Engineer: The surface this nanobody covers is an acidic helix, nearby hydrophobic residues and a strand edge, all on a PqqD family protein from Sphingomonadales.

Target: MNLTDPITLSEDVVAREVGDETMLLDLASGTYFGLSTVGGRFWQFLEDGMSVTTARDRLLELFEVEAEELDADLTDLLGQLAQQGLIAVP

Starting binder: QVQLVESGGGLVQPGGSLRLSCAASGFRFGVSTMTWVRQAPGKGPEWIAVIYSSGTTYRTDSTKGRFTISRDNAKNTLYLQMTSLKPEDTALYYCAKISALISGPAYRGPGTQVTVSS

The predicted pose of the binder on its target:
Amino acid sequence: MNLTDPITLSEDVVAREVGDETMLLDLASGTYFGLSTVGGRFWQFLEDGMSVTTARDRLLELFEVEAEELDADLTDLLGQLAQQGLIAVP
Amino acid sequence: QVQLVESGGGLVQPGGSLRLSCAASGFRFGVSTMTWVRQAPGKGPEWIAVIYSSGTTYRTDSTKGRFTISRDNAKNTLYLQMTSLKPEDTALYYCAKISALISGPAYRGPGTQVTVSS
Repeated sequence: MNLTDPITLSEDVVAREVGDETMLLDLASGTYFGLSTVGGRFWQFLEDGMSVTTARDRLLELFEVEAEELDADLTDLLGQLAQQGLIAVP
Repeated sequence: QVQLVESGGGLVQPGGSLRLSCAASGFRFGVSTMTWVRQAPGKGPEWIAVIYSSGTTYRTDSTKGRFTISRDNAKNTLYLQMTSLKPEDTALYYCAKISALISGPAYRGPGTQVTVSS
């Protein structure tokens, strides 16, 4: 997936904070997906209606992460989330 | 699709050396944080070492400096050089990709067996 692709979040997914991390729970399948502190903030930005690229820019402002590594990790994360049905490309 | 495939394991006598390799594909290896983990029979996984895209490394104290992680970004390959091997190093060794965004390792390989026995 490309970071500029529009996405939708599955309406069956619930996010719960566990310590400093976030657990996504898919109510439809009963599976879950663990996000780090940074990954949890990314999901929250998407829930708030931000595009992937806007959320990505906000993460670079908030955390000490390298831009190229973040972009690669976001691409991988979006692919995994799509594969598990937690997001979709309309 | 991400693939990590380890090789270089085998049977070795105490005091010996091995170099493990991890061939990576399906992601941008050169900007990724990579790690080696081992799992001995009947035990939980044990982190060994990590290498960042910068080349900076950290390693567990438990191996007493005998293991060195390295990478070759031109070949998309991660390495673990092991020296002065001991029977307690017997384990399944696997590489993994670490993500800034995911709890725990994002991807791991199936591993390569290292057996240290006289």

Analyst: Every structure and binding effect here is computed, not measured. Numbering is sequential along each chain, with no antibody scheme.

Engineer: Take V to N at position 31 and S to K at position 103. In CDR1, V31 rests against target E68 and E69; in CDR3, S103 hydrogen-bonds to target E21, G34 and L35. Does this mutant attach better?

Analyst: No, it is predicted to attach less well. K103 forms a salt bridge with target E21 but loses the L35 bond, while N31 only grazes the helix. Either edit could be responsible.

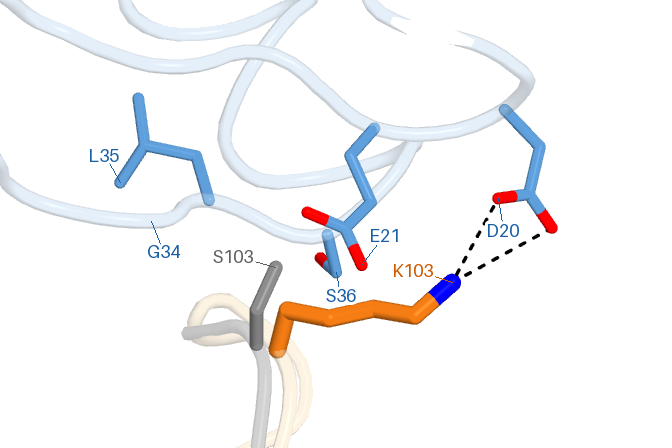
S to K at position 103 near target E21, G34 and L35, with the old side chain gray, the new orange and the target blue. These views use one predicted model apiece and draw its polar contacts as dashes; the description keeps to bonds found in a majority of the models.

Engineer: Next, A to Y at position 100 and A to H at position 106. A100's backbone hydrogen-bonds to target S36 and D73; A106 brushes target Q80. True or false: this mutant binds less well than the current lead.

Analyst: False; predicted binding is about the same. Y100 adds contacts with target V65, E66, E69 and L70, and H106 hydrogen-bonds to target Q80, yet no net gain follows. Neither edit stays.

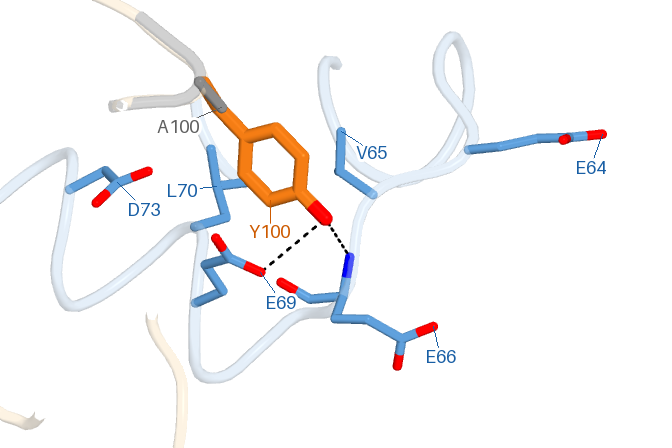
A to Y at position 100, with target V65, E66, E69 and L70.

Engineer: Binder L101 nestles among target V38, G39, L70, D73, L74 and L77, its backbone bonded to S36. With L to K at position 101, would binding strengthen?

Analyst: No, it is predicted to weaken sharply, with no reliable bound arrangement. Burying a charge in this largely hydrophobic pocket is probably costly.

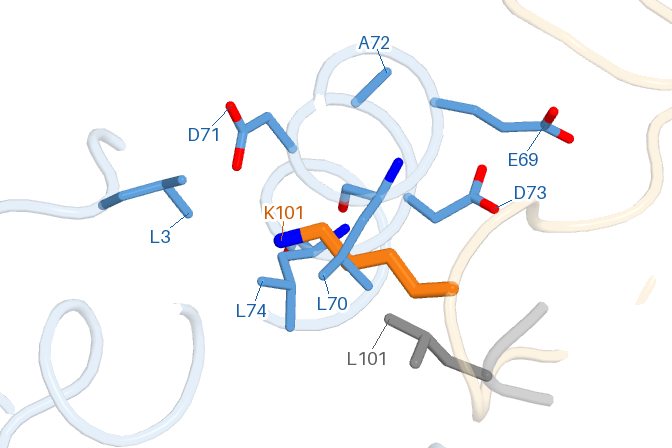
L to K at position 101, overlaid on the lead's pose beside target L70, D73 and L74.

Engineer: Binder K97 forms a salt bridge with target D73. Which binds more tightly, the mutant with K to Q at position 97 or the current lead?

Analyst: The lead, by a wide predicted margin. The mutant cannot be placed confidently. Neutral glutamine cannot replace the charge pairing, which suggests that bridge is an anchor.

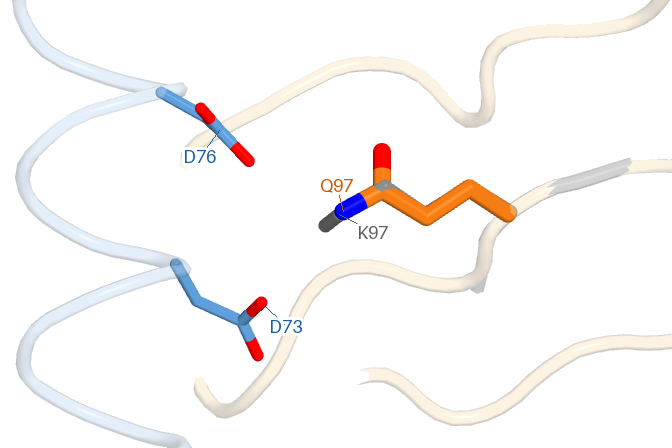
K to Q at position 97, overlaid on the lead's pose beside target D73 and D76.

Engineer: Consider L to I at position 101, in that pocket, with I to E at position 102, where isoleucine lies against target F33 and L77. Gain or loss?

Analyst: A large predicted loss, leaving no dependable pose. Isoleucine's earlier branching may misfit the pocket, and glutamate may resist hydrophobic neighbors, but their effects cannot be separated.

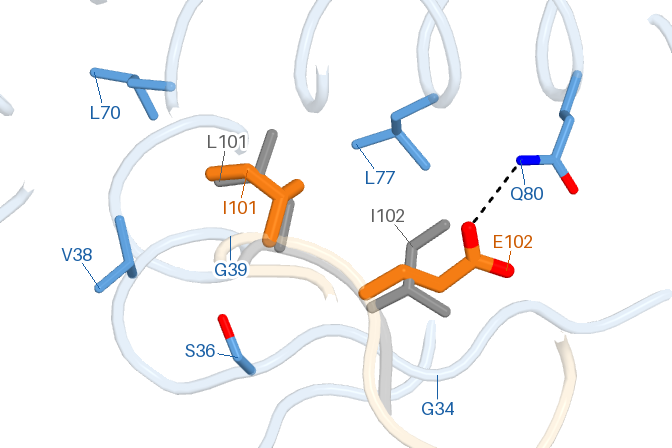
L to I at position 101 and I to E at position 102, with target V38, L70 and L77.

Engineer: Binder S99 only skims target D73. Would S to R at position 99 compromise the hold?

Analyst: Yes, severely, in the prediction, and the placement becomes uncertain. Despite the acids nearby, arginine may simply be too long here.

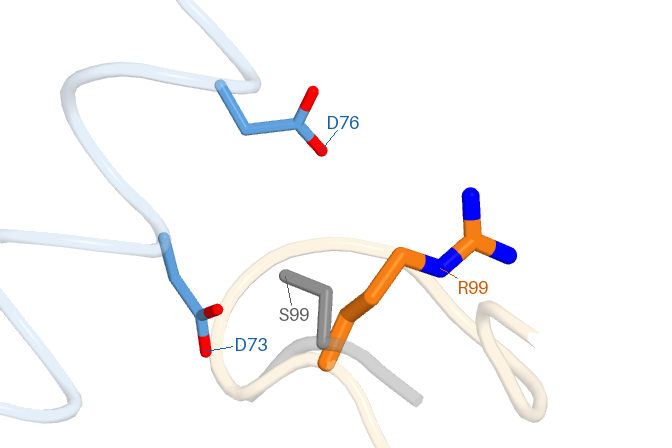
S to R at position 99, with target D73 and D76.

Engineer: Binder T33 hydrogen-bonds to target E69, and binder I98 grazes target D73. After T to K at position 33 and I to H at position 98, does it attach better?

Analyst: No, it is expected to attach far less well, and no convincing complex emerges. Losing threonine's bond could matter, as could histidine disturbing CDR3.

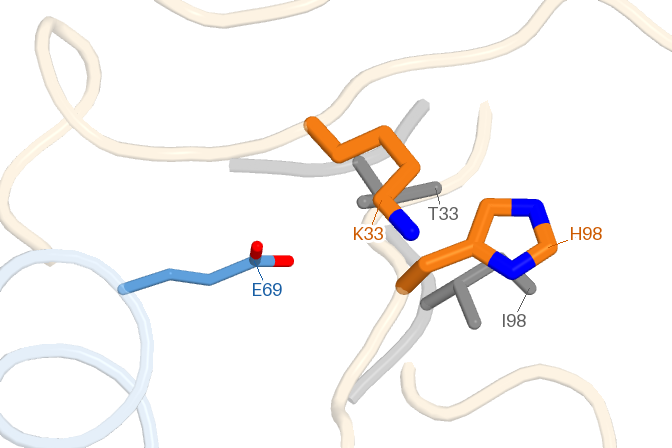
T to K at position 33 and I to H at position 98, with target E69.

Engineer: True or false: I to L at position 102, the residue against target F33 and L77, leaves binding weaker than the current lead's.

Analyst: True; predicted binding is much weaker, with no trustworthy pose. Leucine is similarly hydrophobic, so isoleucine's shape probably matters.

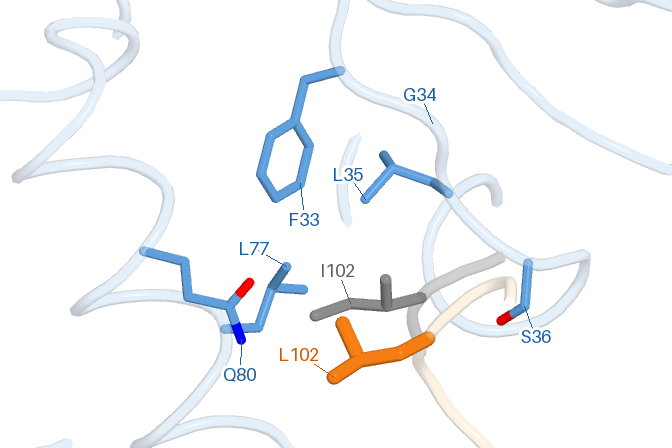
I to L at position 102, with target F33 and L77.

Engineer: If the binder carried S to M at position 99, replacing that light touch on target D73, would binding strengthen?

Analyst: No, computed binding falls steeply, and no arrangement is credible. Methionine is long like arginine, again suggesting limited room.

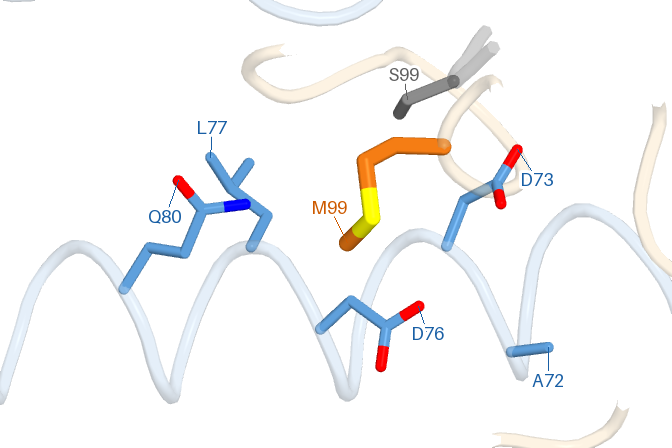
S to M at position 99, overlaid on the lead's pose beside target D73 and D76.

Engineer: Now S to L at position 53, in CDR2, and S to N at position 99. These serines brush target E69 and D73, respectively. Which binds more tightly, mutant or current lead?

Analyst: The mutant, by prediction, so both edits carry forward. L53 leans on target E66, while N99 hydrogen-bonds to target D76 and the D73 backbone. A compact amide plausibly fits where longer chains do not, though either edit could supply the gain.

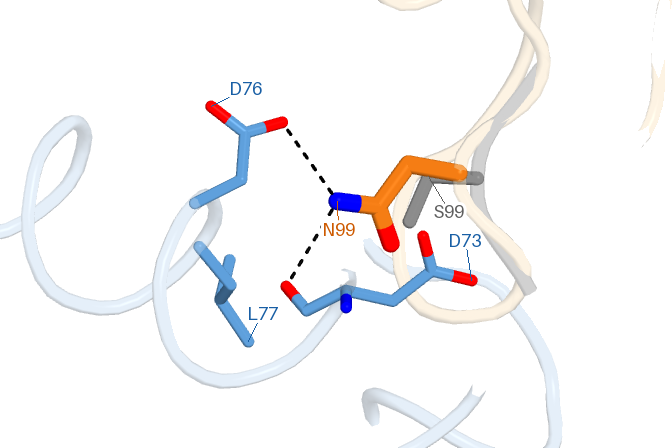
S to N at position 99, with target D73, D76 and L77.

Engineer: Binder Y52 has no lasting contact with the target. Is Y to K at position 52 a gain or a loss?

Analyst: A predicted gain, making this the current lead. K52 has no stable contact either, but binder L101 now also reaches target F42. Positive charge may complement the acidic surface; direct contacts at position 52 do not explain it.

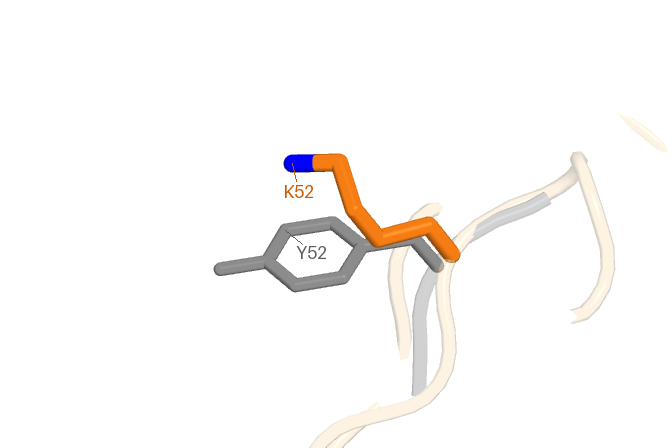
Y to K at position 52, with no target residue close enough to draw.

Engineer: Would L to Y at position 101, in the pocket now including target F42, compromise the hold?

Analyst: Yes, the modelled hold suffers greatly, with no well-defined pose. Tyrosine's rigid ring and hydroxyl probably fit poorly in a space that suits leucine.

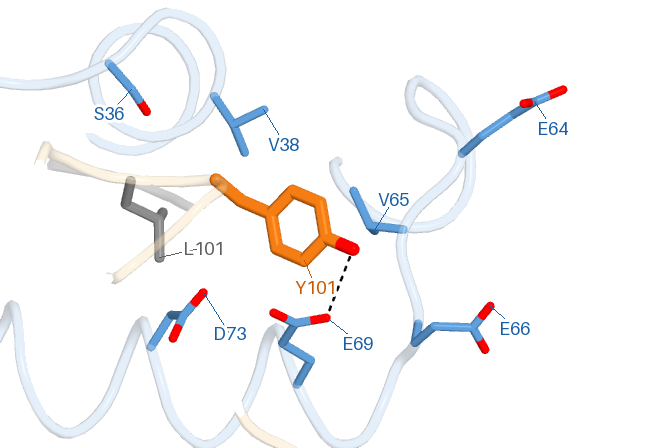
L to Y at position 101, with target S36, V38, V65 and D73.

Engineer: Binder A100 still meets target S36 and D73 through its backbone. After A to L at position 100, does the binder attach better?

Analyst: Yes, predicted attachment improves, and this becomes the current lead. L100 keeps those bonds and settles against target V65, E69 and L70, probably burying nonpolar surface that alanine cannot reach.

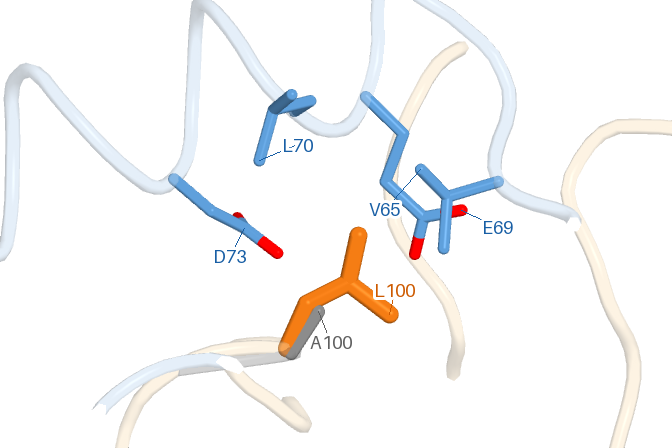
A to L at position 100, with target V65, E69 and L70.

Engineer: Binder V31 now rests on target E68. True or false: with V to Y at position 31, binding falls below the current lead's.

Analyst: True, it is predicted to bind less well. Y31 still touches target E68, so the contacts leave the decline unexplained.

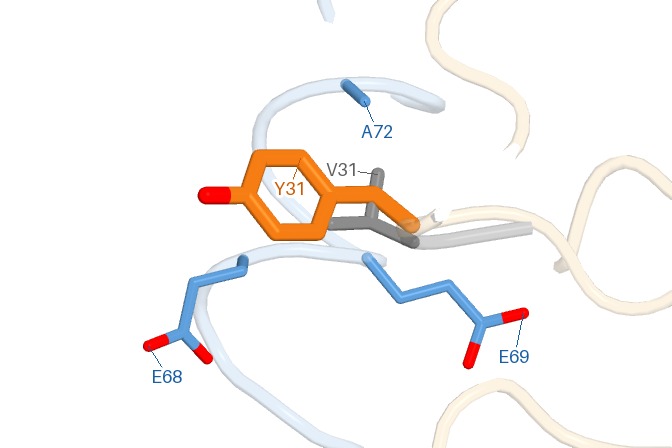
V to Y at position 31, with target E68, E69 and A72.

Engineer: With L to Y at position 100, replacing the leucine against target V65, E69 and L70, would binding strengthen?

Analyst: No, it is expected to weaken greatly. Y100 retains the backbone bonds but lies against only target V65, and binder L101 loses target F42. Tyrosine also brings no net gain in the earlier paired mutant, so leucine's shape seems the better match.

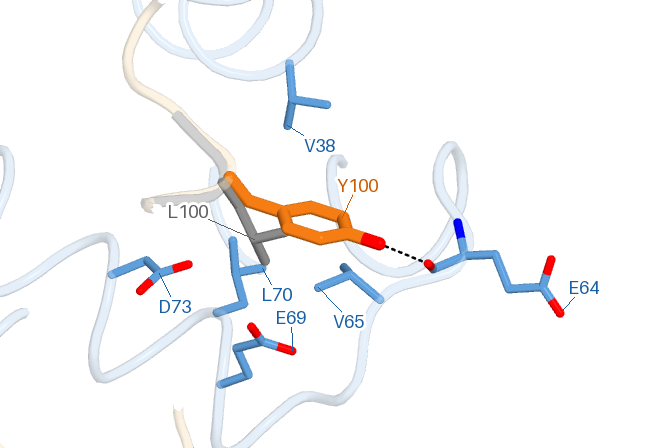
L to Y at position 100, with target V65, E69 and L70.

Engineer: Binder R28 lightly touches target E68. Which binds more tightly, the mutant with R to K at position 28 or the current lead?

Analyst: Neither; their predictions look equivalent, and the lead stays. K28 makes no persistent contact, suggesting a peripheral position.

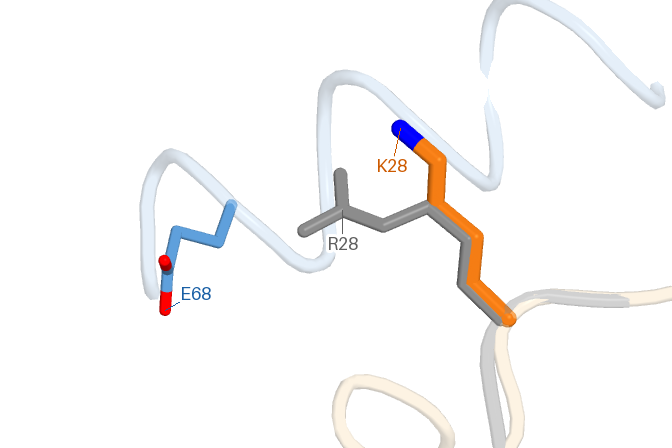
R to K at position 28, with target E68.

Engineer: Which design comes out best overall?

Analyst: The one with Y to K at position 52, S to L at position 53, S to N at position 99 and A to L at position 100. Its predicted binding is far better than the starting binder's, with a confidently modelled interface.

Final binder: QVQLVESGGGLVQPGGSLRLSCAASGFRFGVSTMTWVRQAPGKGPEWIAVIKLSGTTYRTDSTKGRFTISRDNAKNTLYLQMTSLKPEDTALYYCAKINLLISGPAYRGPGTQVTVSS

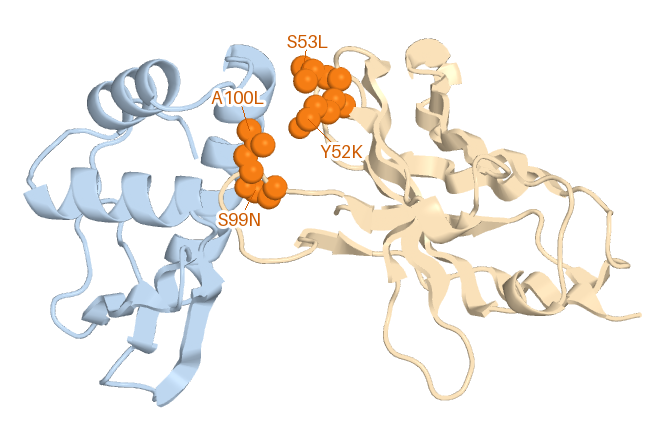
The final complex, target pale blue and binder pale orange, with side chains that differ from the start as orange spheres.

Engineer: What does this target want from a binder?

Analyst: The predictions favor a closely fitted hydrophobic core in CDR3: L100 against target V65 and L70, L101 in the pocket, and I102 against target F33 and L77. Around it, they favor polar partners for the target's acids: K97 for D73, a compact N99 for D76, T33 for E69, and S103 for E21 and the strand edge. Farther out, the preferred binder has V31, L53 and a positive K52.

They disfavor removing the binder's charge at 97, long side chains at 99, tyrosine at 31, 100 or 101, and charge in the pocket. Shape appears to count as much as chemistry, since even leucine for isoleucine at 102 carries a large predicted cost.